Substitutions in a nanobody modelled against a bacterial acetyltransferase

The target was a bacterial GNAT family N-acetyltransferase.

Target sequence: MADLTVTRNADAQRYEGRLDGAGGDGPPDLATIAYRLRDDVDPPVIALVHTEVPESLRGEGVGGRLVRQALDDIRSRGERLLPECGFVESWVSEHPDYQDLLQG

Starting nanobody, numbered sequentially along the chain: QVQLQESGGGLVQAGGSLRLSCAVSGSISGIRFMDWYRQAPGKQRELVASLASDGFTFYADSVKGRFTITRDNAKNTVYLQMNSLKPEDTAVYYCHADKFDVSRRGTWTDYWGQGTQVTVSS

Modelled complex:
């Protein structure tokens, strides 16, 4: 299983996931979770609003792996999760160890 | 294109109430947050209240318990009910929309209303 490298790109307001070794000519395809950070409230709240996995990255559980790593990062930052996309909502509903992030 | 039009501002005595309205029109699909901001003279604009597309709400500490943000989907209108007003609430209040335009790359666009003045006298 290829390693998934996940970064939080604040300029693009998204998490980005790349499989090591995935690519060809041109820029690598990215799996993404678009977000809006509300850091003007305490604790900060991050809304995850759209998940996109390009066809070139499908077949290795990239969507779920991206969500898990994004939520781990969100927890490490002390942020509260607002899941506003069906994929993230469904994933969180099936993973009770991440439901503490929904506390307001 | 999204258009936001605020109304309902005015002069009110301390302890009074006002309800601000923000009529929303245009391409409203993809709006994920509707917000109220305010800006007093010489101060930075600050978030007052936010309403997420799923109904979840956030309030600045300075207004918690006094202000309520709501939405009427049939009228495409967002409201800010402001109770127990204080002179420090005096500001221009702005309606704001955060819209996510779905595409292969996706982008966020900020839309702002023109603002409505709220003045609270002691």
């Amino acid at each position: 299983m290829a390693d998934l490298t996940v970064t939080r790109n604040a300029d693009a307001q998204r998490y980005e996931g790349r499989l090591d070794g995935a690519g060809g000519d041109g820029p690598p395809d990215l799996a993404t979770i678009a977000y809006r950070l509300r850091d003007d409230v305490d604790p900060p709240v991050i809304a995850l609003v759209h998940t996109e996995v390009p066809e070139s990255l499908r077949g290795e559980g990239v969507g779920g792996r991206l969500v898990r790593q994004a939520l781990d990062d969100i927890r490490s930052r002390g942020e509260r999760l607002l899941p506003e996309c069906g994929f993230v909502e469904s994933w969180v509903s099936e993973h009770p160890d991440y439901q503490d992030l929904l506390q307001g | 294109q999204v258009q936001l039009q605020e109304s309902g501002g005015g002069l009110v005595q301390a302890g009074g109430s006002l309800r601000l309205s923000c009529a929303v029109s245009g391409s409203i699909s993809g709006i994920r947050f509707m917000d109220w901001y305010r800006q007093a003279p010489g101060k930075q604009r600050e978030l007052v209240a936010s309403l997420a597309s799923d109904g979840f709400t956030f309030y600045a500490d300075s207004v918690k318990g006094r202000f309520t943000i709501t939405r009427d989907n049939a009228k495409n209108t967002v409201y800010l009910q402001m109770n127990s007003l204080k002179p420090e609430d005096t500001a221009v209040y702005y309606c704001h929309a955060d819209k996510f335009d779905v595409s292969r790359r996706g982008t966020w666009t900020d839309y702002w209303g023109q603002g409505t003045q709220v003045t609270v006298s002691s």

All structures and binding effects described here were predicted by computation, and none was measured.

The first mutant changed D to Y at position 35 in CDR1, where the aspartate formed a salt bridge with target R38. It was predicted to underperform its parent, the starting design, and was discarded. No reliable binding mode emerged, probably because a bulky, neutral ring could not replace the charge pairing with arginine.

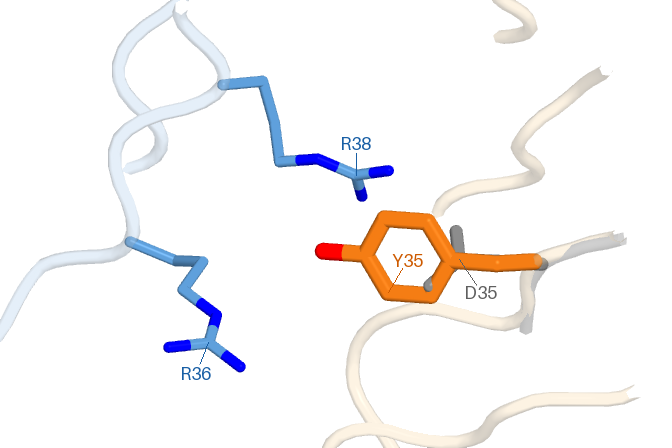
D to Y at position 35, overlaid on the parent's pose near target R36 and R38, with the old side chain gray, the new one orange and target residues blue. Each close-up shows one of several predicted models, with close polar atoms joined by dashes; some don't hold up in repeat predictions, and the text doesn't count them.

The substitution F to L at position 33 in CDR1 replaced a ring that lay against target R36, A47 and L82. Binding was expected to be weaker than the parent's, and F33 was retained. The mutant could not be placed with confidence. Leucine is also hydrophobic, so the size and flat face of phenylalanine may have mattered on this patch of strands.

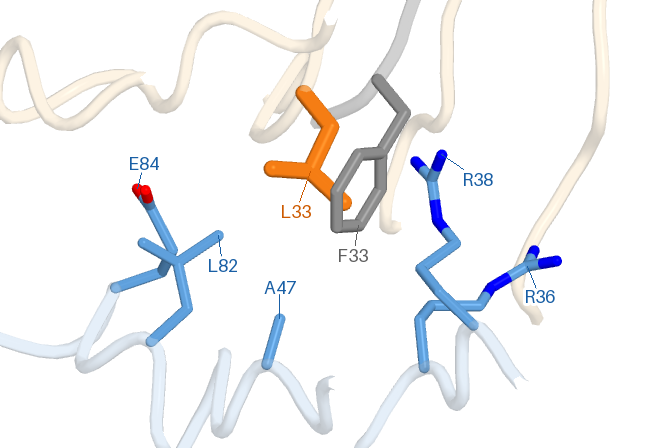
F to L at position 33, with target R36, R38, A47, L82 and E84.

In CDR3, R to K at position 104 altered a residue with no persistent target contact. The complex was predicted to form about as readily as the parent's, and the parent was kept. Lysine also stayed clear of the target, consistent with a position outside the interface. The contacts of binder F33 with target R36 and binder S50 with target R38 dropped out at no evident cost.

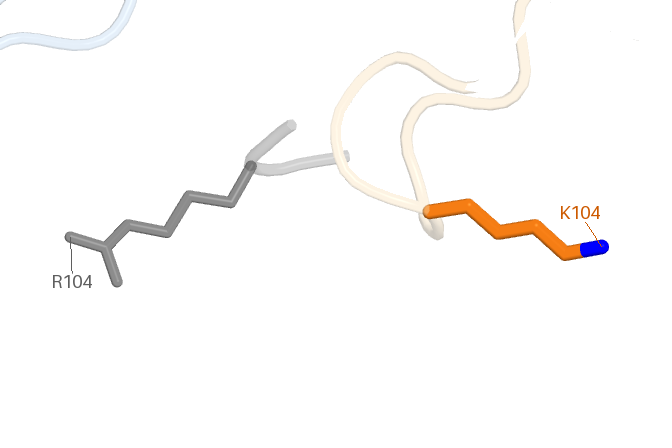
R to K at position 104, with the parent overlaid on the new pose and no target residue close enough to draw.

The substitution D to S at position 54 in CDR2 removed a carboxylate that sat near the like charge of target E84. This mutant was predicted to grip the target far more tightly and became the parent. S54 hydrogen-bonded to E84 through both backbone and side chain, so the gain probably came from exchanging repulsion for a hydrogen-bond donor. Elsewhere, binder R32 gained a hydrogen bond to the backbone of target V49, binder F56 reached target Q103, and binder F58 shifted from target V45 to R38.

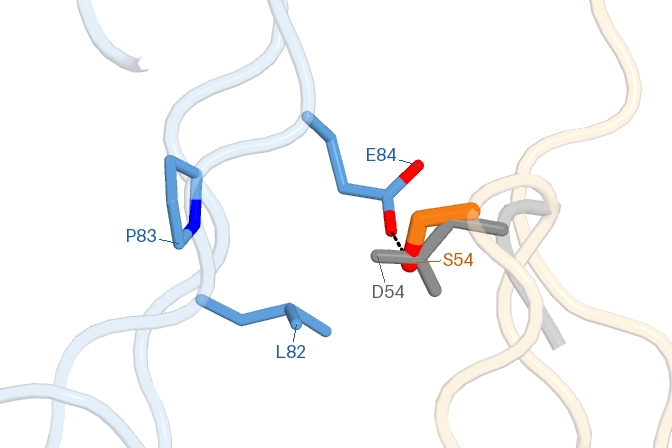
D to S at position 54, with target L82, P83 and E84.

One mutant combined A to M at position 52, F to L at 56 and F to V at 58, all in CDR2, with F to L at 100 in CDR3. A52 had grazed target L82 and E84, and F56 had rested on target L82, Q103 and G104. F58 had contacted target R38 and V41, and F100 target A34, V49 and H50. The mutant was modelled as far less sticky toward the target and was dropped. M52 met target V45, which L56 only brushed, while V58 kept just V41 and L100 just V49. Binder F33, S50 and V102 also lost contacts. Shrinking three aromatic side chains plausibly reduced the buried surface, although no single substitution could be blamed.

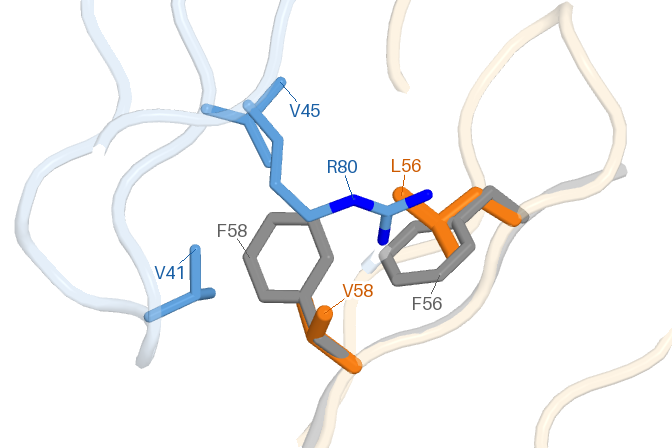
F to L at position 56 and F to V at 58, with the parent overlaid on the new pose near target V41, V45 and R80.

Another mutant carried S to P at positions 50 and 53 and S to T at 54 in CDR2, plus D to K at 98 in CDR3. S50 had hydrogen-bonded to target R38, S53 and S54 to target E84, and D98 had formed a salt bridge with target R36. Predicted affinity fell sharply, and the parent stood. No dependable pose was found. The prolines removed hydrogen-bond donors and may have distorted CDR2, while lysine brought positive charge toward R36, but these effects were not separated.

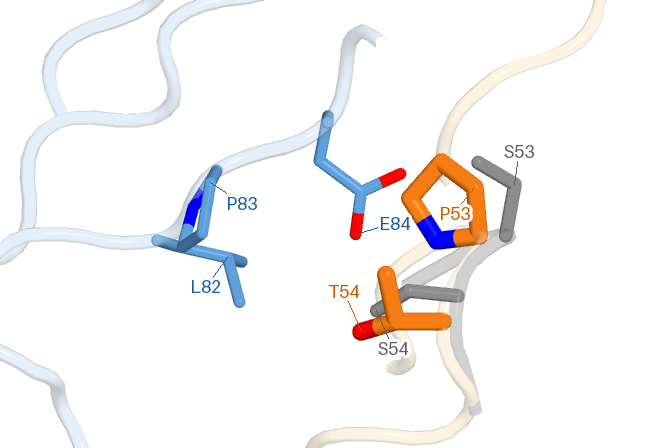
S to T at position 54 and S to P at 53, overlaid on the parent's pose near target L82, P83 and E84.

The substitution V to L at position 102 enlarged a CDR3 side chain that leaned on target H50. The mutant was predicted to perform like the parent and was not adopted. Leucine made the same contact, suggesting that the extra carbon found nothing further to bury.

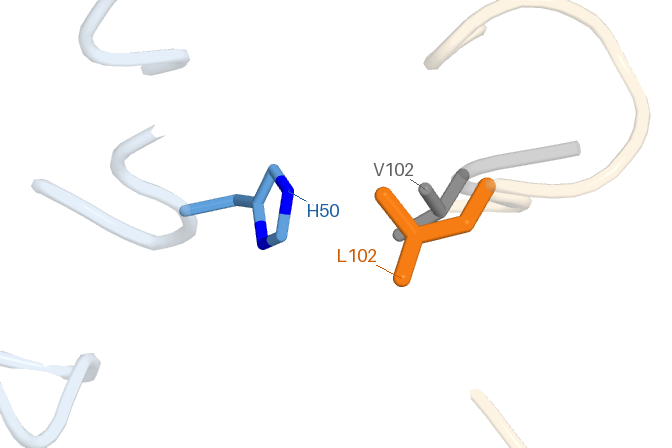
V to L at position 102, with target H50.

The next mutant joined R to Y at position 32, F to I at 33, S to G at 54 and, in CDR3, D to E at 110. R32 had bonded to the backbone of target V49, and F33 had contacted target R36, R38, A47 and L82. S54 had bonded to target E84, and D110 had formed a salt bridge with target R36. Binding was expected to be much weaker than the parent's, and none of these substitutions was kept. Y32 lay against V49, I33 retained only R38 and A47, G54 kept only the backbone bond, and E110 scarcely reached R36. Binder F58 also left target R38. The losses probably added up, though their individual weights were unknown.

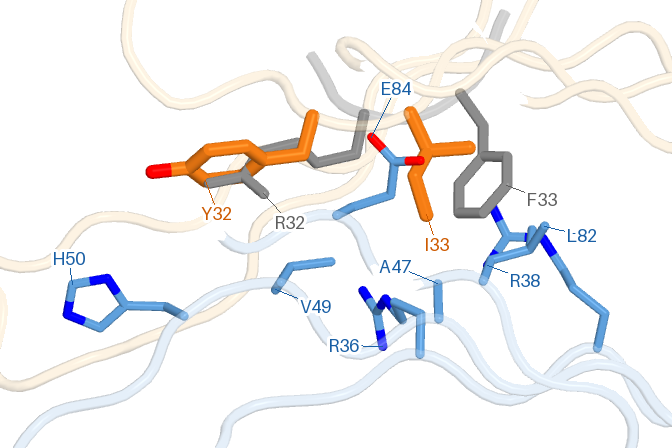
F to I at position 33 and R to Y at 32, with target residues including R36, R38, A47, V49 and L82.

F to E at position 56 and F to Y at 58 were combined with F to D at 100 and V to I at 102. F56 had covered target L82, Q103 and G104, and F58 target R38 and V41. F100 had covered target A34, V49 and H50, the last shared with V102. The complex was predicted to form far less readily, leaving the parent unchanged. Its geometry was too uncertain to assign contacts. Placing carboxylates on largely nonpolar patches was a likely cause, since burying an unpaired charge is costly, but neither was tested alone.

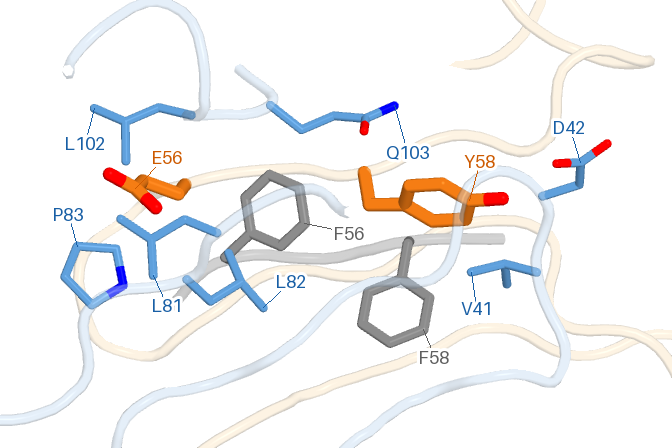
F to E at position 56 and F to Y at 58, with target residues including V41, L82, P83 and Q103.

The substitution R to I at position 32 in CDR1 removed the arginine that hydrogen-bonded to the backbone of target V49. The mutant was predicted to hold the target more tightly and became the parent, now also carrying S54. I32 nestled against target V49 and E84. Close packing by a compact, branched side chain apparently outweighed the bond made by a long, flexible one.

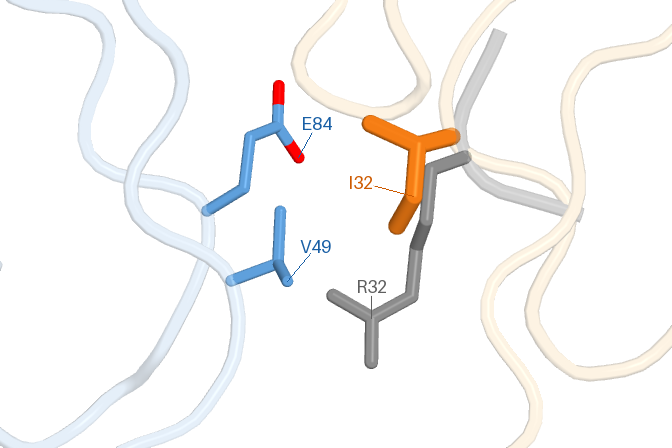
R to I at position 32, with target V49 and E84.

A further mutant carried F to W at position 33, D to R at 35, F to V at 100 and V to I at 102. F33 had contacted target R36, R38, A47 and L82, and D35 had paired with target R38. F100 had contacted target A34, V49 and H50, and V102 target H50. The computed result was a far less sticky binder, which was discarded. No credible complex was obtained. Arginine at 35 would face a like charge, in keeping with the earlier cost of losing D35, but crowding at 33 or lost surface at 100 could also have contributed.

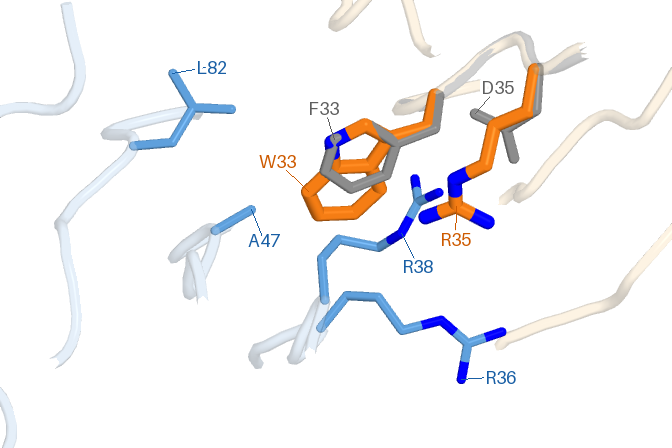
F to W at position 33 and D to R at 35, overlaid on the parent's pose near target R36, R38, A47 and L82.

In CDR2, S to K at position 53 replaced a serine that hydrogen-bonded to target E84. Predicted affinity roughly matched the parent's, and the substitution was set aside. K53 only skimmed E84 and formed no salt bridge. The serine's bond therefore seemed dispensable, perhaps because binder S54 still engaged the same glutamate.

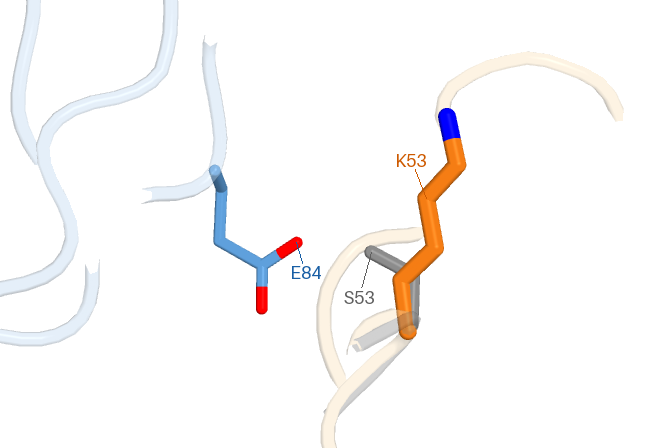
S to K at position 53, with target E84.

The substitution F to I at position 56 removed the ring resting on target L82, Q103 and G104. The mutant was predicted to perform about as well as the parent, which was retained. I56 kept L82 and Q103, and binder framework residue Y37 gained a hydrogen bond to target R38. This position thus appeared not to require an aromatic side chain.

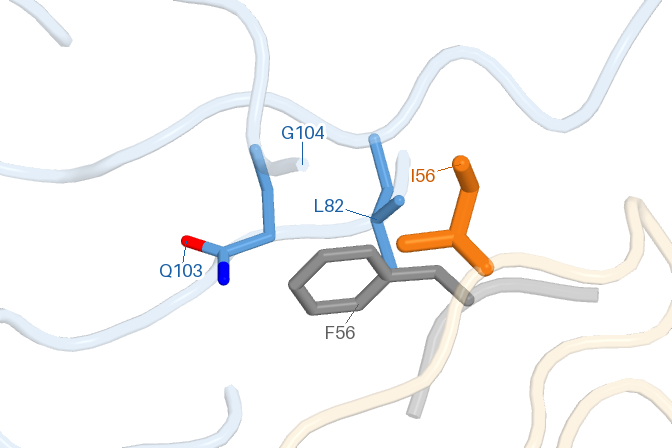
F to I at position 56, with target L82, Q103 and G104.

In CDR3, W to Q at position 108 replaced an indole that spanned target Q13, Y35, R36 and V49 and hydrogen-bonded to the Y35 backbone. Binding was expected to be far weaker, and W108 was retained. Q108 bonded to Q13 and touched R36 but lost Y35 and V49. Binder F100 gained contact with target R36, whereas binder F33 and D110 lost theirs and binder I32 left target E84. The tryptophan probably both covered these strands and helped position its neighbours.

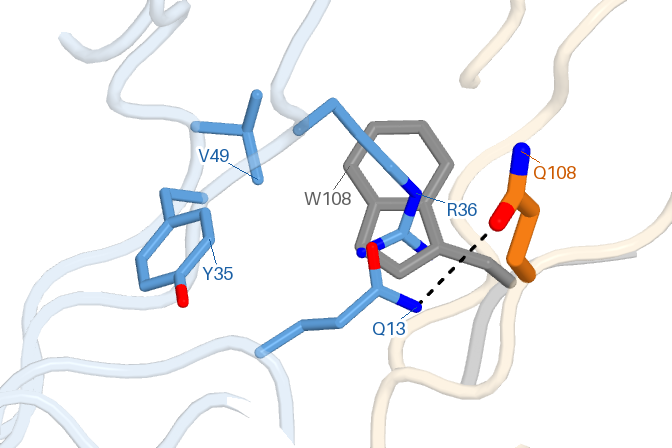
W to Q at position 108, with target Q13, Y35, R36 and V49.

The substitution A to S at position 52 added a hydroxyl to a CDR2 residue in marginal contact with target L82 and E84. The complex was predicted to form about as readily as before, so the parent was unchanged. S52 hydrogen-bonded to E84, but the bond may only have repaid the cost of displacing water.

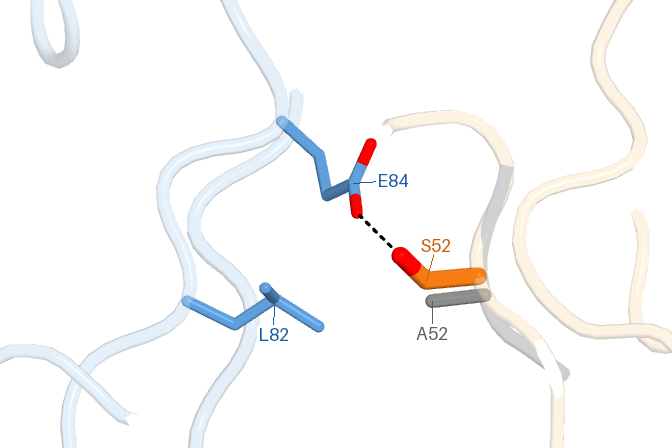
A to S at position 52, with target L82 and E84.

S to Y at position 50 was then combined with A to S at 52, S to K at 53 and D to S at 98. S50 had bonded to target R38, A52 had grazed target L82 and E84, S53 had bonded to E84, and D98 had paired with target R36. The mutant was predicted to grip more tightly than the parent, and all four substitutions were carried forward. Y50 lay against R38 and S52 bonded to E84, while K53 and S98 made only glancing contact with E84 and R36, respectively. Binder Y37 gained a hydrogen bond to target R38, binder F56 moved from target Q103 to P83, and the backbone of binder T57 bonded to Q103. Because S52 and K53 had each been neutral alone, Y50, S98 or the combination probably supplied the gain. Tyrosine packing against arginine was a plausible but unisolated explanation.

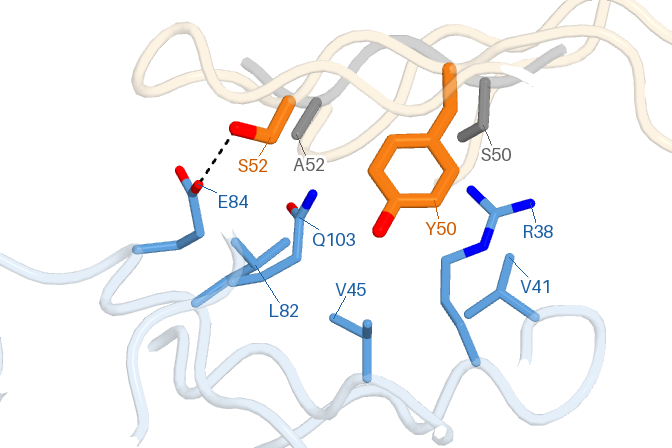
S to Y at position 50 and A to S at 52, with target residues including R38, L82, E84 and Q103.

This mutant was the best design overall, with a confidently modelled interface and far stronger predicted binding than the start. It differed from the starting nanobody by I32, Y50, S52, K53, S54 and S98.

Final sequence: QVQLQESGGGLVQAGGSLRLSCAVSGSISGIIFMDWYRQAPGKQRELVAYLSKSGFTFYADSVKGRFTITRDNAKNTVYLQMNSLKPEDTAVYYCHASKFDVSRRGTWTDYWGQGTQVTVSS

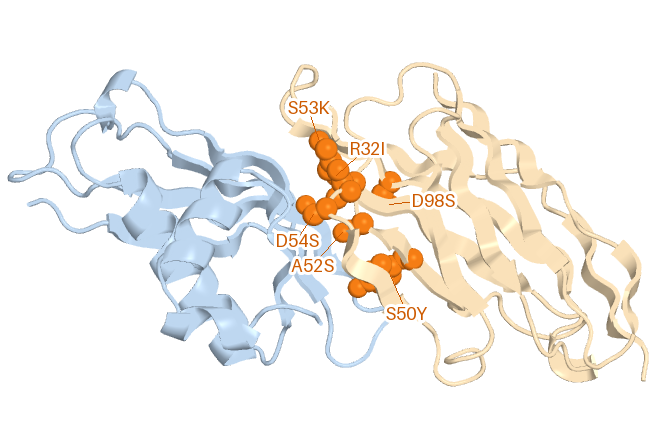
The final complex, with the target pale blue, the binder pale orange and side chains that differ from the start shown as orange spheres.

The predictions favored a binder that covered the target's strands with large rings and met its arginines with acids. Single substitutions supported binder W108 across target Y35, R36 and V49, binder F33 over target A47 and L82, and binder D35 opposite target R38. They also favored a branched hydrophobic residue at binder position 32 against target V49, and a small, neutral hydrogen-bond donor at position 54 beside target E84. Support for binder F58, F100, D110 and Y50 was less direct, since these changed only in groups. Binder positions 52, 53, 56, 102 and 104 tolerated the single substitutions tried, and the salt bridge from position 98 was not essential. The predictions argued against an acid at position 54, loss of the acid at 35, and smaller side chains at 33 or 108. More tentatively, they disfavored prolines in CDR2, acids at 56 or 100, and positive charges facing target R36 or R38.